# A nanobody against a CRM domain-containing protein, mutation by mutation

Our target is a CRM domain-containing protein: MEGSSGRAGISKRGIELADYVPKAVLSRAKSDQIEISVRIGRSGITEAVLGELSEQLDKRRLVKVKANRGAVRGSGERAELFEGLATATNSRLVFQRGNVAVFWFG

Here is the starting nanobody, numbered sequentially along its chain: EVQLVESGGGVVQPGGSLRLSCAASGFTVSDNQLYWYRQAAGIERELIAAIQTDGRTWYVDSVKGRFTISRDNSENTMYLQMNSLRAEDTGLYYCATLIRETRTKTTIYWGQGTLVTVSS

A model of the two together, with the target as the first chain:
Amino acid sequence: MEGSSGRAGISKRGIELADYVPKAVLSRAKSDQIEISVRIGRSGITEAVLGELSEQLDKRRLVKVKANRGAVRGSGERAELFEGLATATNSRLVFQRGNVAVFWFG
Amino acid sequence: EVQLVESGGGVVQPGGSLRLSCAASGFTVSDNQLYWYRQAAGIERELIAAIQTDGRTWYVDSVKGRFTISRDNSENTMYLQMNSLRAEDTGLYYCATLIRETRTKTTIYWGQGTLVTVSS
């Protein structure tokens, strides 16, 4: 339980592990139970954003992020930002709706 | 002890190129997430490029297509190739790595930065 099955060594073992997200995780990611705990503004992925999101993912495994007004110019730029967050934190983007995304560190 | 040392900054004309280096010690570059950040005067550091342990890369829109992050495991060094440089690329460039010290403690390690000035 404390140890993540998605620790870097394990999560790098193959496409099945890298691309698979448990059904329960997907269901929780869509629910209203997860409050927004990280926000991103016009400065993008700052030192503060990277550190905060990484620490929350280590603690909670499933973290909801909001891109504030002005952080991106459109849907394409928004998708790139959220993919950048997943890449920078070695996590999975498991839900996105508008300016809100949920990341899983599994 | 984790250390990161940037080099390769300098003065270059618009349209020019520079290659930055980030020599790492105390950890293995192929085993860790690596980043380049840029800081213009009066602005917070901004992530501009990242490379993951599996080799996946990401770039902020303003540098995509012009900058390339890479690493050389035999030299334990990360690079940033910067092409088609613009005045707005001027700033201090930092390499960084994120190391998870414990299940609940994550530390970002930074180099001291190398200055890039793009001016005519």

Every structure and every statement about binding that follows is a computational prediction, not a measurement.

## Y35R

We begin with Y35R in the nanobody's CDR1, where Tyr35 rests against the target's Leu50 and Ala88 and hydrogen-bonds to the Ala88 backbone. The mutant is disfavored by the calculation, so the starting design remains our parent, the best design so far.

No reliable bound arrangement emerges, so we cannot read off new contacts. Plausibly, a flexible, charged side chain is a poor substitute for a ring on this nonpolar patch.

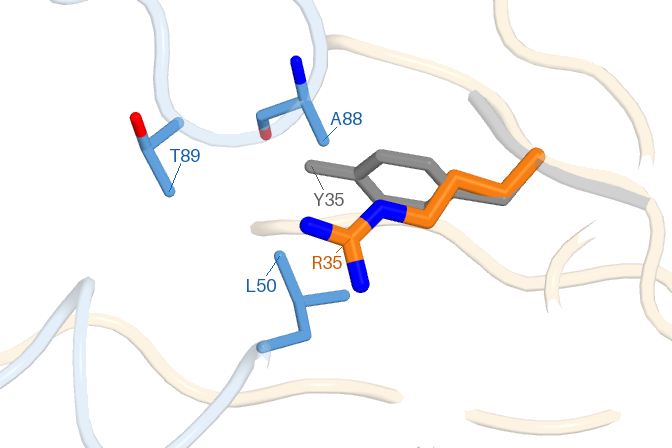
Y35R is overlaid on the parent's pose near target Leu50, Ala88 and Thr89, with the old side chain gray, the new one orange and target residues blue. Dashes in these pictures mark polar contacts in a single prediction; only those that persist from model to model count as bonds in the text.

## T104G and I108F

Now take T104G and I108F together, both in CDR3. Thr104 only grazes target Lys59, while Ile108 lies against target Leu50. Predicted affinity is much higher, and this mutant becomes the parent.

Phe108 covers target Glu47 as well as Leu50, and Gly104 brushes target Glu55 and Asp58. The whole nanobody shifts: its framework gives up packing against target Thr46 and a backbone hydrogen bond to Ile45, while its Glu44 bonds to target Ser43 and its Trp58 settles against target Glu80. The ring may fill the helix surface better, and glycine may let the loop relax, but we cannot divide the credit.

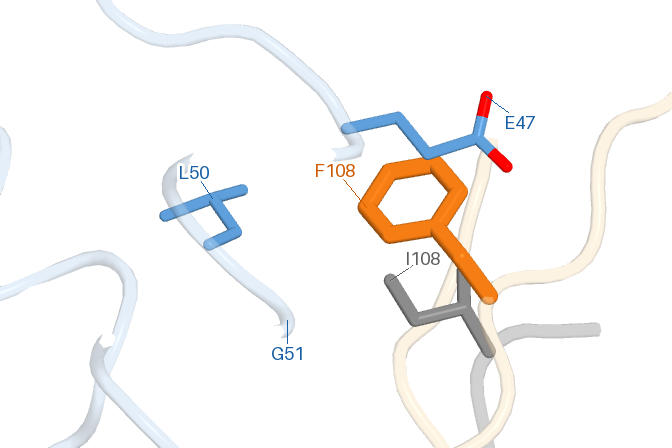
I108F is shown with target Glu47, Leu50 and Gly51.

## T53S

In CDR2, T53S removes a methyl group from a threonine that just reaches target Asn90. Computed binding hardly moves, and we keep the parent. Serine makes the same glancing contact, suggesting that the methyl contributes little.

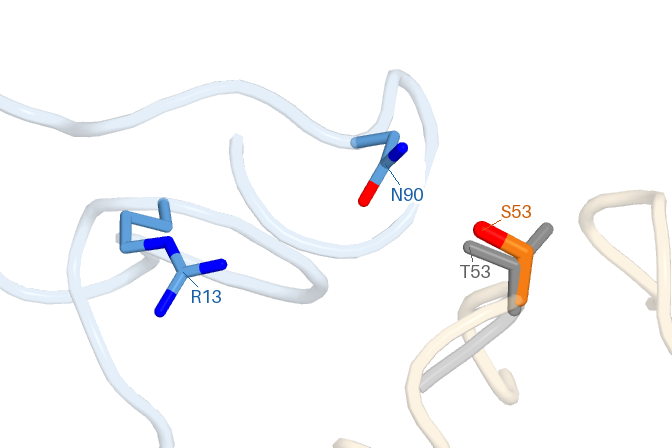
T53S appears with target Arg13 and Asn90.

## Y35K

Y35K puts lysine in place of the tyrosine lying across target Leu50 and Ala88. The modelled interface deteriorates, and tyrosine stays.

Notice that lysine still touches both residues and even keeps the bond to the Ala88 backbone, although nanobody Thr106 loses a hydrogen bond to target Glu55. Similar contacts need not mean similar energies: taking a charge out of water to cover a nonpolar surface is probably costly.

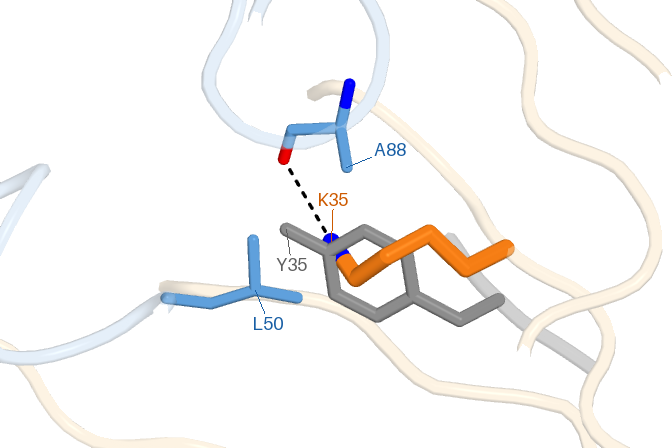
Y35K is drawn beside target Leu50 and Ala88.

## Q33N

Q33N shortens a CDR1 side chain that leans on target Asn90. This mutation is computed to be favorable, and we carry it forward.

Asn33 now hydrogen-bonds to the backbone of target Ala88, and nanobody Arg56 no longer sits near the like charge of target Arg92. Being one methylene shorter seems to place the amide at a suitable distance from the backbone near the helix end.

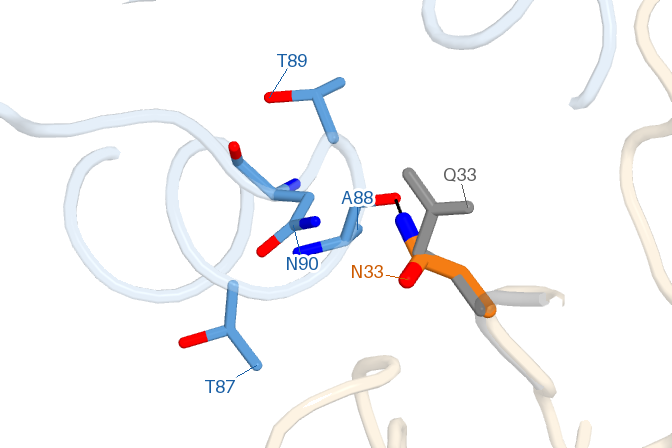
Q33N is shown with target Thr87, Ala88, Thr89 and Asn90.

## T53H and K105R

Next come T53H in CDR2 and K105R in CDR3. In the present parent, Thr53 hydrogen-bonds to target Asn90, and Lys105 skims target Glu55. Computed binding goes down, so neither mutation is kept.

His53 retains the bond and adds packing against Asn90, while Arg105 remains peripheral. These contacts do not explain the decline.

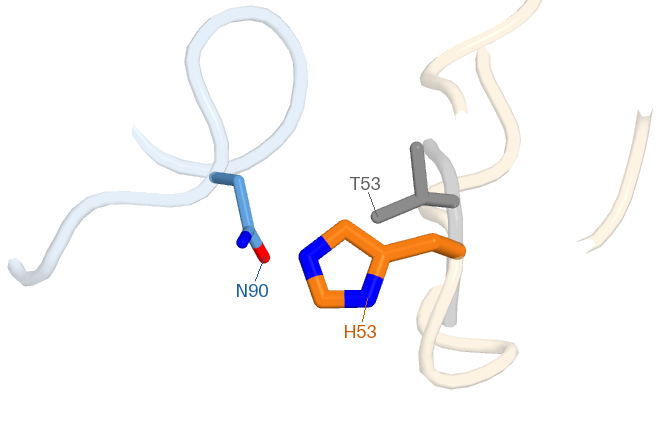
T53H is drawn next to target Asn90.

## Q52N

Q52N trims a CDR2 glutamine that sits against target Thr87 and Asn90. The modelled interface improves, giving us a new parent.

Asn52 keeps that packing and adds hydrogen bonds to the Thr87 backbone and to Asn90. Nearby, nanobody Arg56 gains a bond to the backbone of target Ser91. The shorter amide probably fits the polar groups where this target helix turns into a loop.

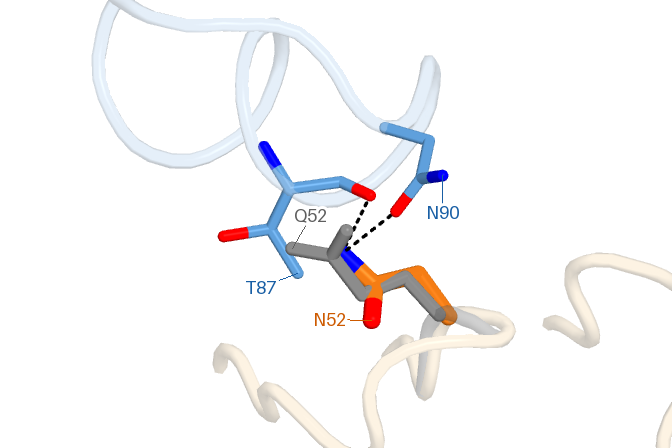
Q52N appears with target Thr87 and Asn90.

## K105R

Here is K105R alone, replacing the lysine at the fringe of target Glu55. Predicted affinity is essentially unchanged, and the parent stands.

Arginine makes equally slight contact. That points toward His53 as the trouble in the earlier pair, although the parent has changed since then.

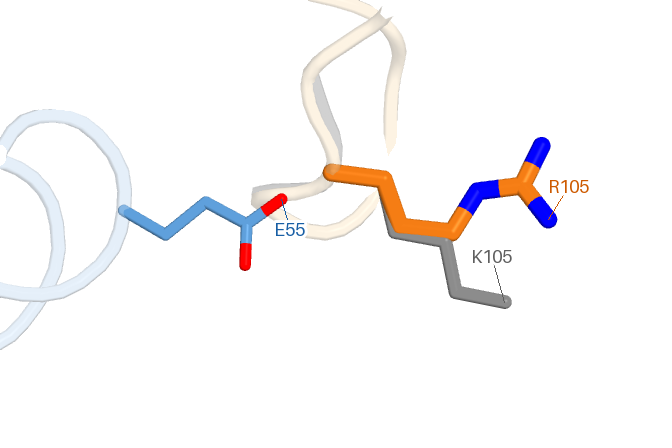
K105R is shown with target Glu55.

## T57Q and R100Y

T57Q changes a CDR2 residue that grazes target Thr87, and R100Y replaces a CDR3 arginine salt-bridged to target Asp58. The calculation has no real preference, so we keep neither.

Gln57 stays marginal, Tyr100 lies against Asp58, and nanobody Leu98 loses its contact with target Gly51. Perhaps ring packing compensates for the salt bridge, or perhaps that bridge is worth little.

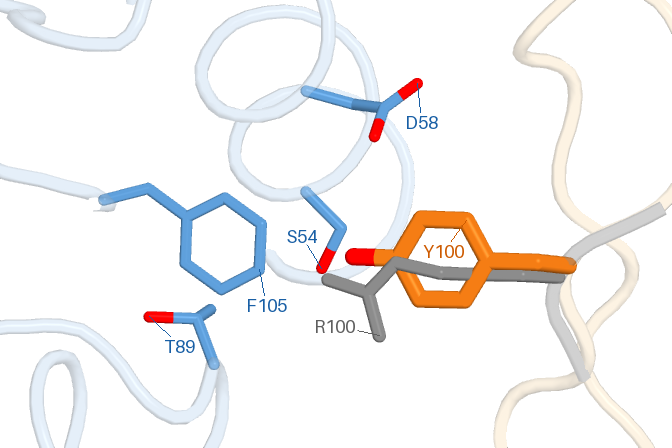
R100Y is drawn with target Ser54, Asp58, Thr89 and Phe105.

## R56T and T106I

Consider R56T in CDR2 with T106I in CDR3. Arg56 bonds to the target's Ser91 backbone, while Thr106 touches target Glu55 and hydrogen-bonds to it through both backbone and side chain. Computed binding stays about level, and the parent is retained.

Those bonds disappear. Thr56 scarcely reaches target Thr87, and Ile106 rests on target Ser54 and Glu55. Nanobody Ala50 meets target Ala88, and nanobody Leu98 moves from target Gly51 to Leu50. Added packing may offset the lost polar contacts.

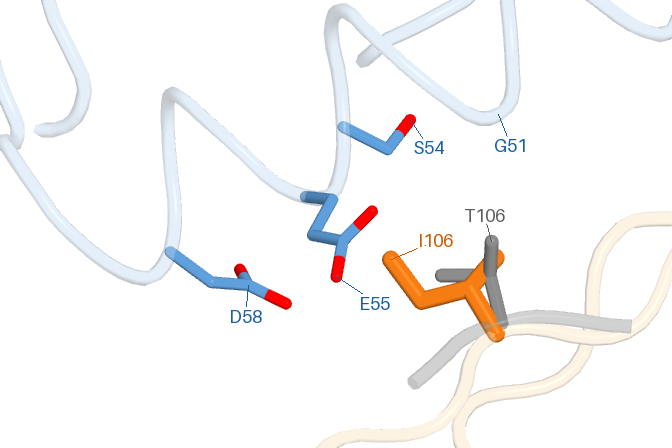
T106I appears with target Gly51, Ser54, Glu55 and Asp58.

## W58N and T106Y

W58N replaces a CDR2 tryptophan that spans target Glu80, Glu83, Gly84 and Thr87 and bonds to the Glu80 backbone. Alongside it, T106Y replaces the threonine holding target Glu55. The pair is computed to be roughly neutral and is not adopted.

Asn58 reaches only Gly84 and Thr87, and nanobody Arg56 and Asp61 lose hydrogen bonds to the target. Tyr106, however, spreads over target Ser54, Glu55 and Asp58, keeping the backbone bond to Glu55 and adding a bond to Asp58. Nanobody Arg103 also bonds to the target's Lys59 backbone. Gains in CDR3 may be masking losses around CDR2.

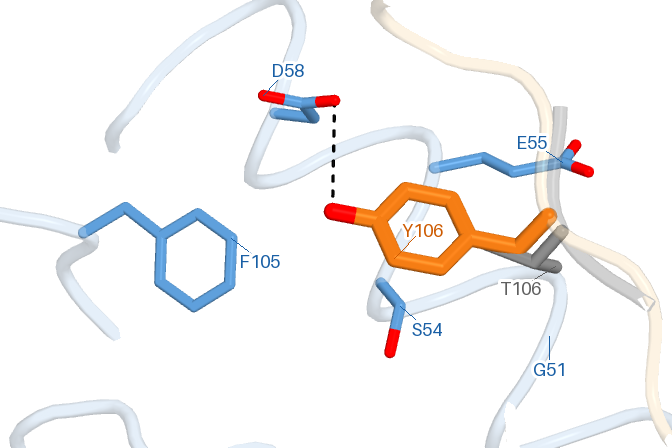
T106Y is shown with target residues including Ser54, Glu55 and Asp58.

## R56S and F108Y

R56S removes the arginine bonded to target Ser91, and F108Y adds a hydroxyl to the ring lying on target Glu47 and Leu50. This mutant is strongly disfavored by the calculation, and we set it aside.

Ser56 only brushes target Thr87, while Tyr108 keeps the ring's neighbors. Nanobody Asn52 and Trp58 lose packing against target Thr87 and Glu83, respectively. A hydroxyl near leucine could be costly, but this pair alone cannot tell us which mutation matters.

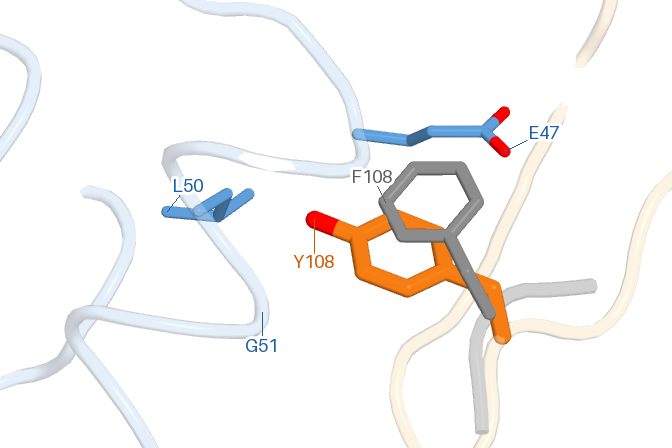
F108Y is drawn with target Glu47, Leu50 and Gly51.

## N33Y and G104Y

N33Y and G104Y introduce tyrosines where Asn33 bonds to the target's Ala88 backbone and Gly104 skims target Glu55. Predicted affinity is lower, and the parent stays.

Tyr33 lies against target Thr89 and Asn90 without that bond, and nanobody Asn52 loses its own bond to the target's Thr87 backbone. Tyr104 makes little contact. Bulk at position 33 may disrupt the polar fit, though losing glycine's flexibility could also count.

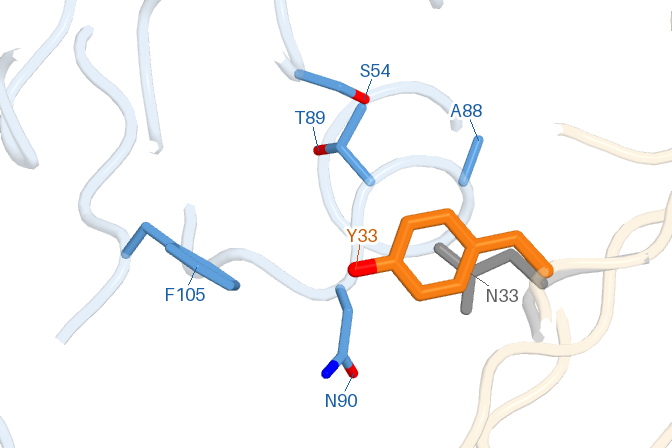
N33Y appears with target residues including Ala88, Thr89 and Asn90.

## Y59Q and T106R

Now we pair Y59Q, at a CDR2 residue just within reach of target Glu80, with T106R, at the threonine bonded to target Glu55. The modelled interface is about as good as before, so the parent is unchanged.

Gln59 has no lasting target contact. Arg106 leans on target Ser54 and forms a salt bridge with Asp58, while nanobody Ala50 and Leu98 pick up target Ala88 and Leu50, respectively. Position 106 again appears able to trade partners.

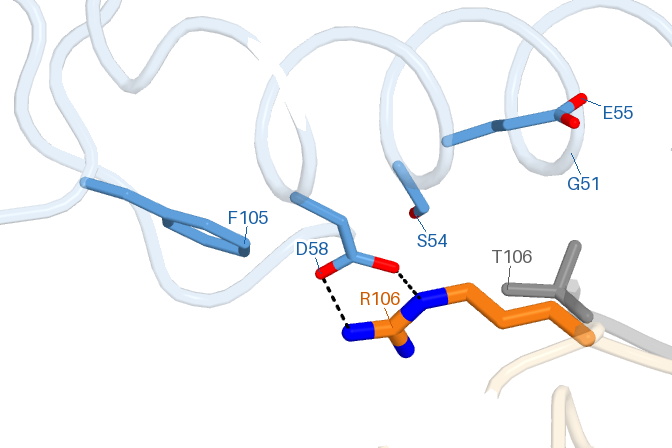
T106R is shown with target residues including Ser54, Glu55 and Asp58.

## Y35P and D54S

Y35P replaces the ring over target Leu50 and Ala88, and D54S changes a CDR2 aspartate that grazes target Asn90. Together they are computed to be unfavorable, and both are dropped.

Pro35 hardly reaches Leu50 and makes no bond to Ala88. Ser54 gains a hydrogen bond to Asn90 and some packing appears elsewhere, but nanobody Arg56 and Thr106 lose hydrogen bonds. Given the other mutants at position 35, losing tyrosine is the likelier cause, though it is not isolated here.

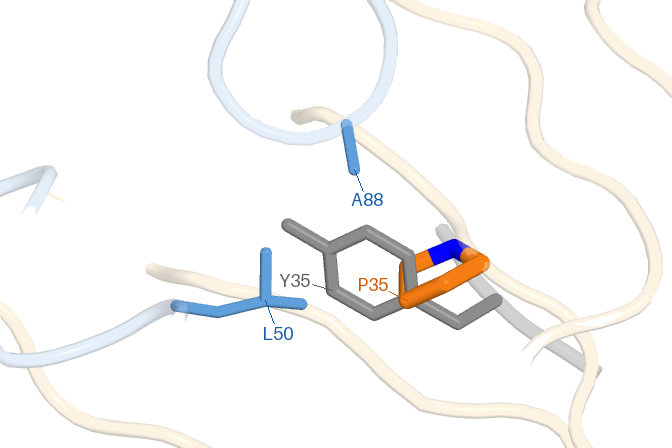
Y35P is drawn beside target Leu50 and Ala88.

## F108Y

Here F108Y comes alone, at the phenylalanine resting on target Glu47 and Leu50. Computed binding goes down sharply, so phenylalanine stays.

Tyr108 touches the same residues, but framework contacts rearrange around target Ile45 and Thr46. Nanobody Arg56 loses its bond to target Ser91, and nanobody Trp58 its packing against target Glu80. The hydroxyl is thus enough for a large predicted loss, probably in the earlier pair too. It may be shielded from water without finding a partner, although the contacts do not establish that.

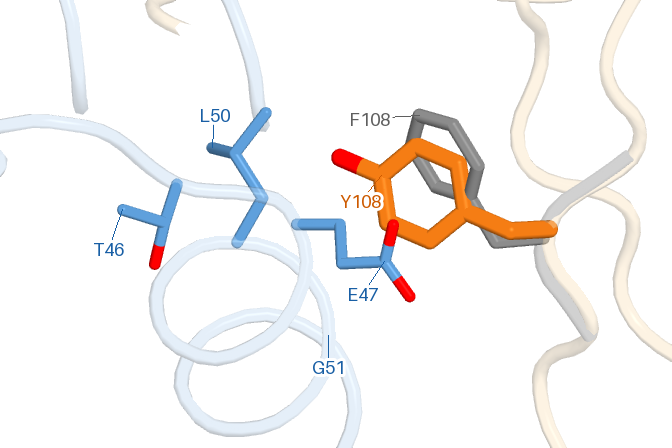
F108Y appears with target Thr46, Glu47, Leu50 and Gly51.

## D54Y and R56T

D54Y and R56T remove opposite charges from CDR2, where Asp54 brushes target Asn90 and Arg56 bonds to target Ser91. The mutant is neither favored nor disfavored by the calculation, and we keep the parent.

Tyr54 settles against Asn90 and Thr56 against target Thr87. A hydrogen bond to Asn90 passes from nanobody Asn52 to nanobody Asn33. It looks like an even exchange.

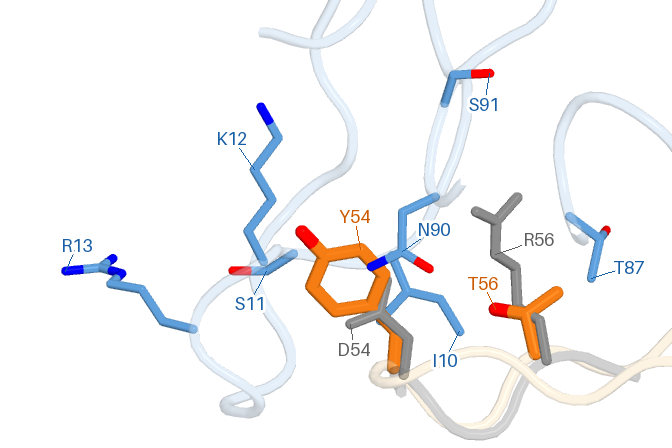
D54Y and R56T are shown with target residues including Thr87, Asn90 and Ser91.

## R56K

R56K keeps the positive charge of the side chain that reaches the target's Ser91 backbone. Predicted affinity is about the same, so arginine remains.

Lys56 rests on target Thr87 instead, and nanobody Ala50 meets target Ala88. The Ser91 bond seems dispensable.

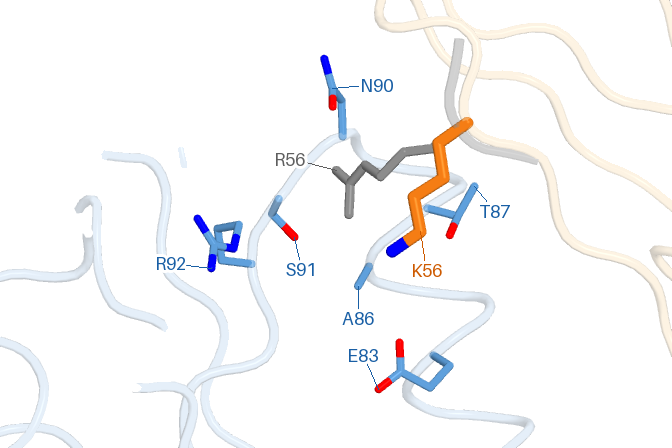
R56K is drawn with target residues including Thr87, Ser91 and Arg92.

## Q33N, Q52N, T104G and I108F together

The best design overall carries these four mutations, and its predicted affinity is much higher than that of the starting nanobody. Its interface is modelled with confidence.

Here is its sequence: EVQLVESGGGVVQPGGSLRLSCAASGFTVSDNNLYWYRQAAGIERELIAAINTDGRTWYVDSVKGRFTISRDNSENTMYLQMNSLRAEDTGLYYCATLIRETRGKTTFYWGQGTLVTVSS

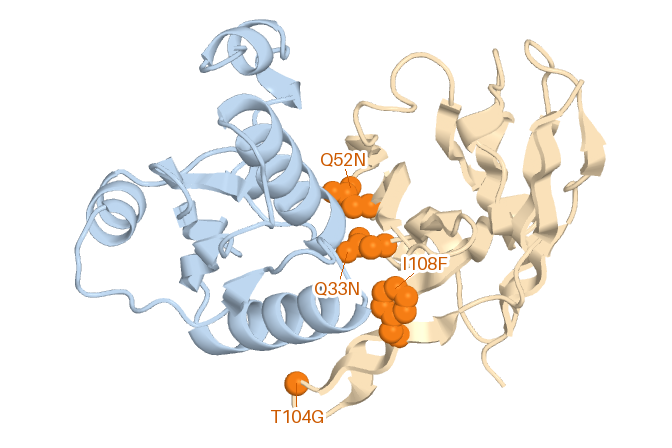
The whole complex shows the target in pale blue and the nanobody in pale orange, with side chains that differ from the start as orange spheres.

So what does this target want? The predictions favor aromatic cover for its Leu50: on the nanobody, tyrosine at 35, which also bonds to the target's Ala88 backbone, and phenylalanine at 108, which enters together with glycine at 104. Where the target's helix ends, from Thr87 to Asn90, they favor short amides, with asparagine preferred to glutamine at nanobody positions 33 and 52.

Around that center, nanobody Trp58 lies along the target's helix from Glu80 to Thr87, and nanobody Trp110 meets target Glu47, though neither is mutated alone. Nanobody positions 100 and 106, facing the target's acidic Asp58 and Glu55, accept varied side chains in paired mutations, and position 56 is also tolerant.

The predictions argue against a positive charge at nanobody position 35 and, less certainly, against proline there or bulky rings at 33 and 53. Above all, they favor keeping the ring at 108 free of a hydroxyl.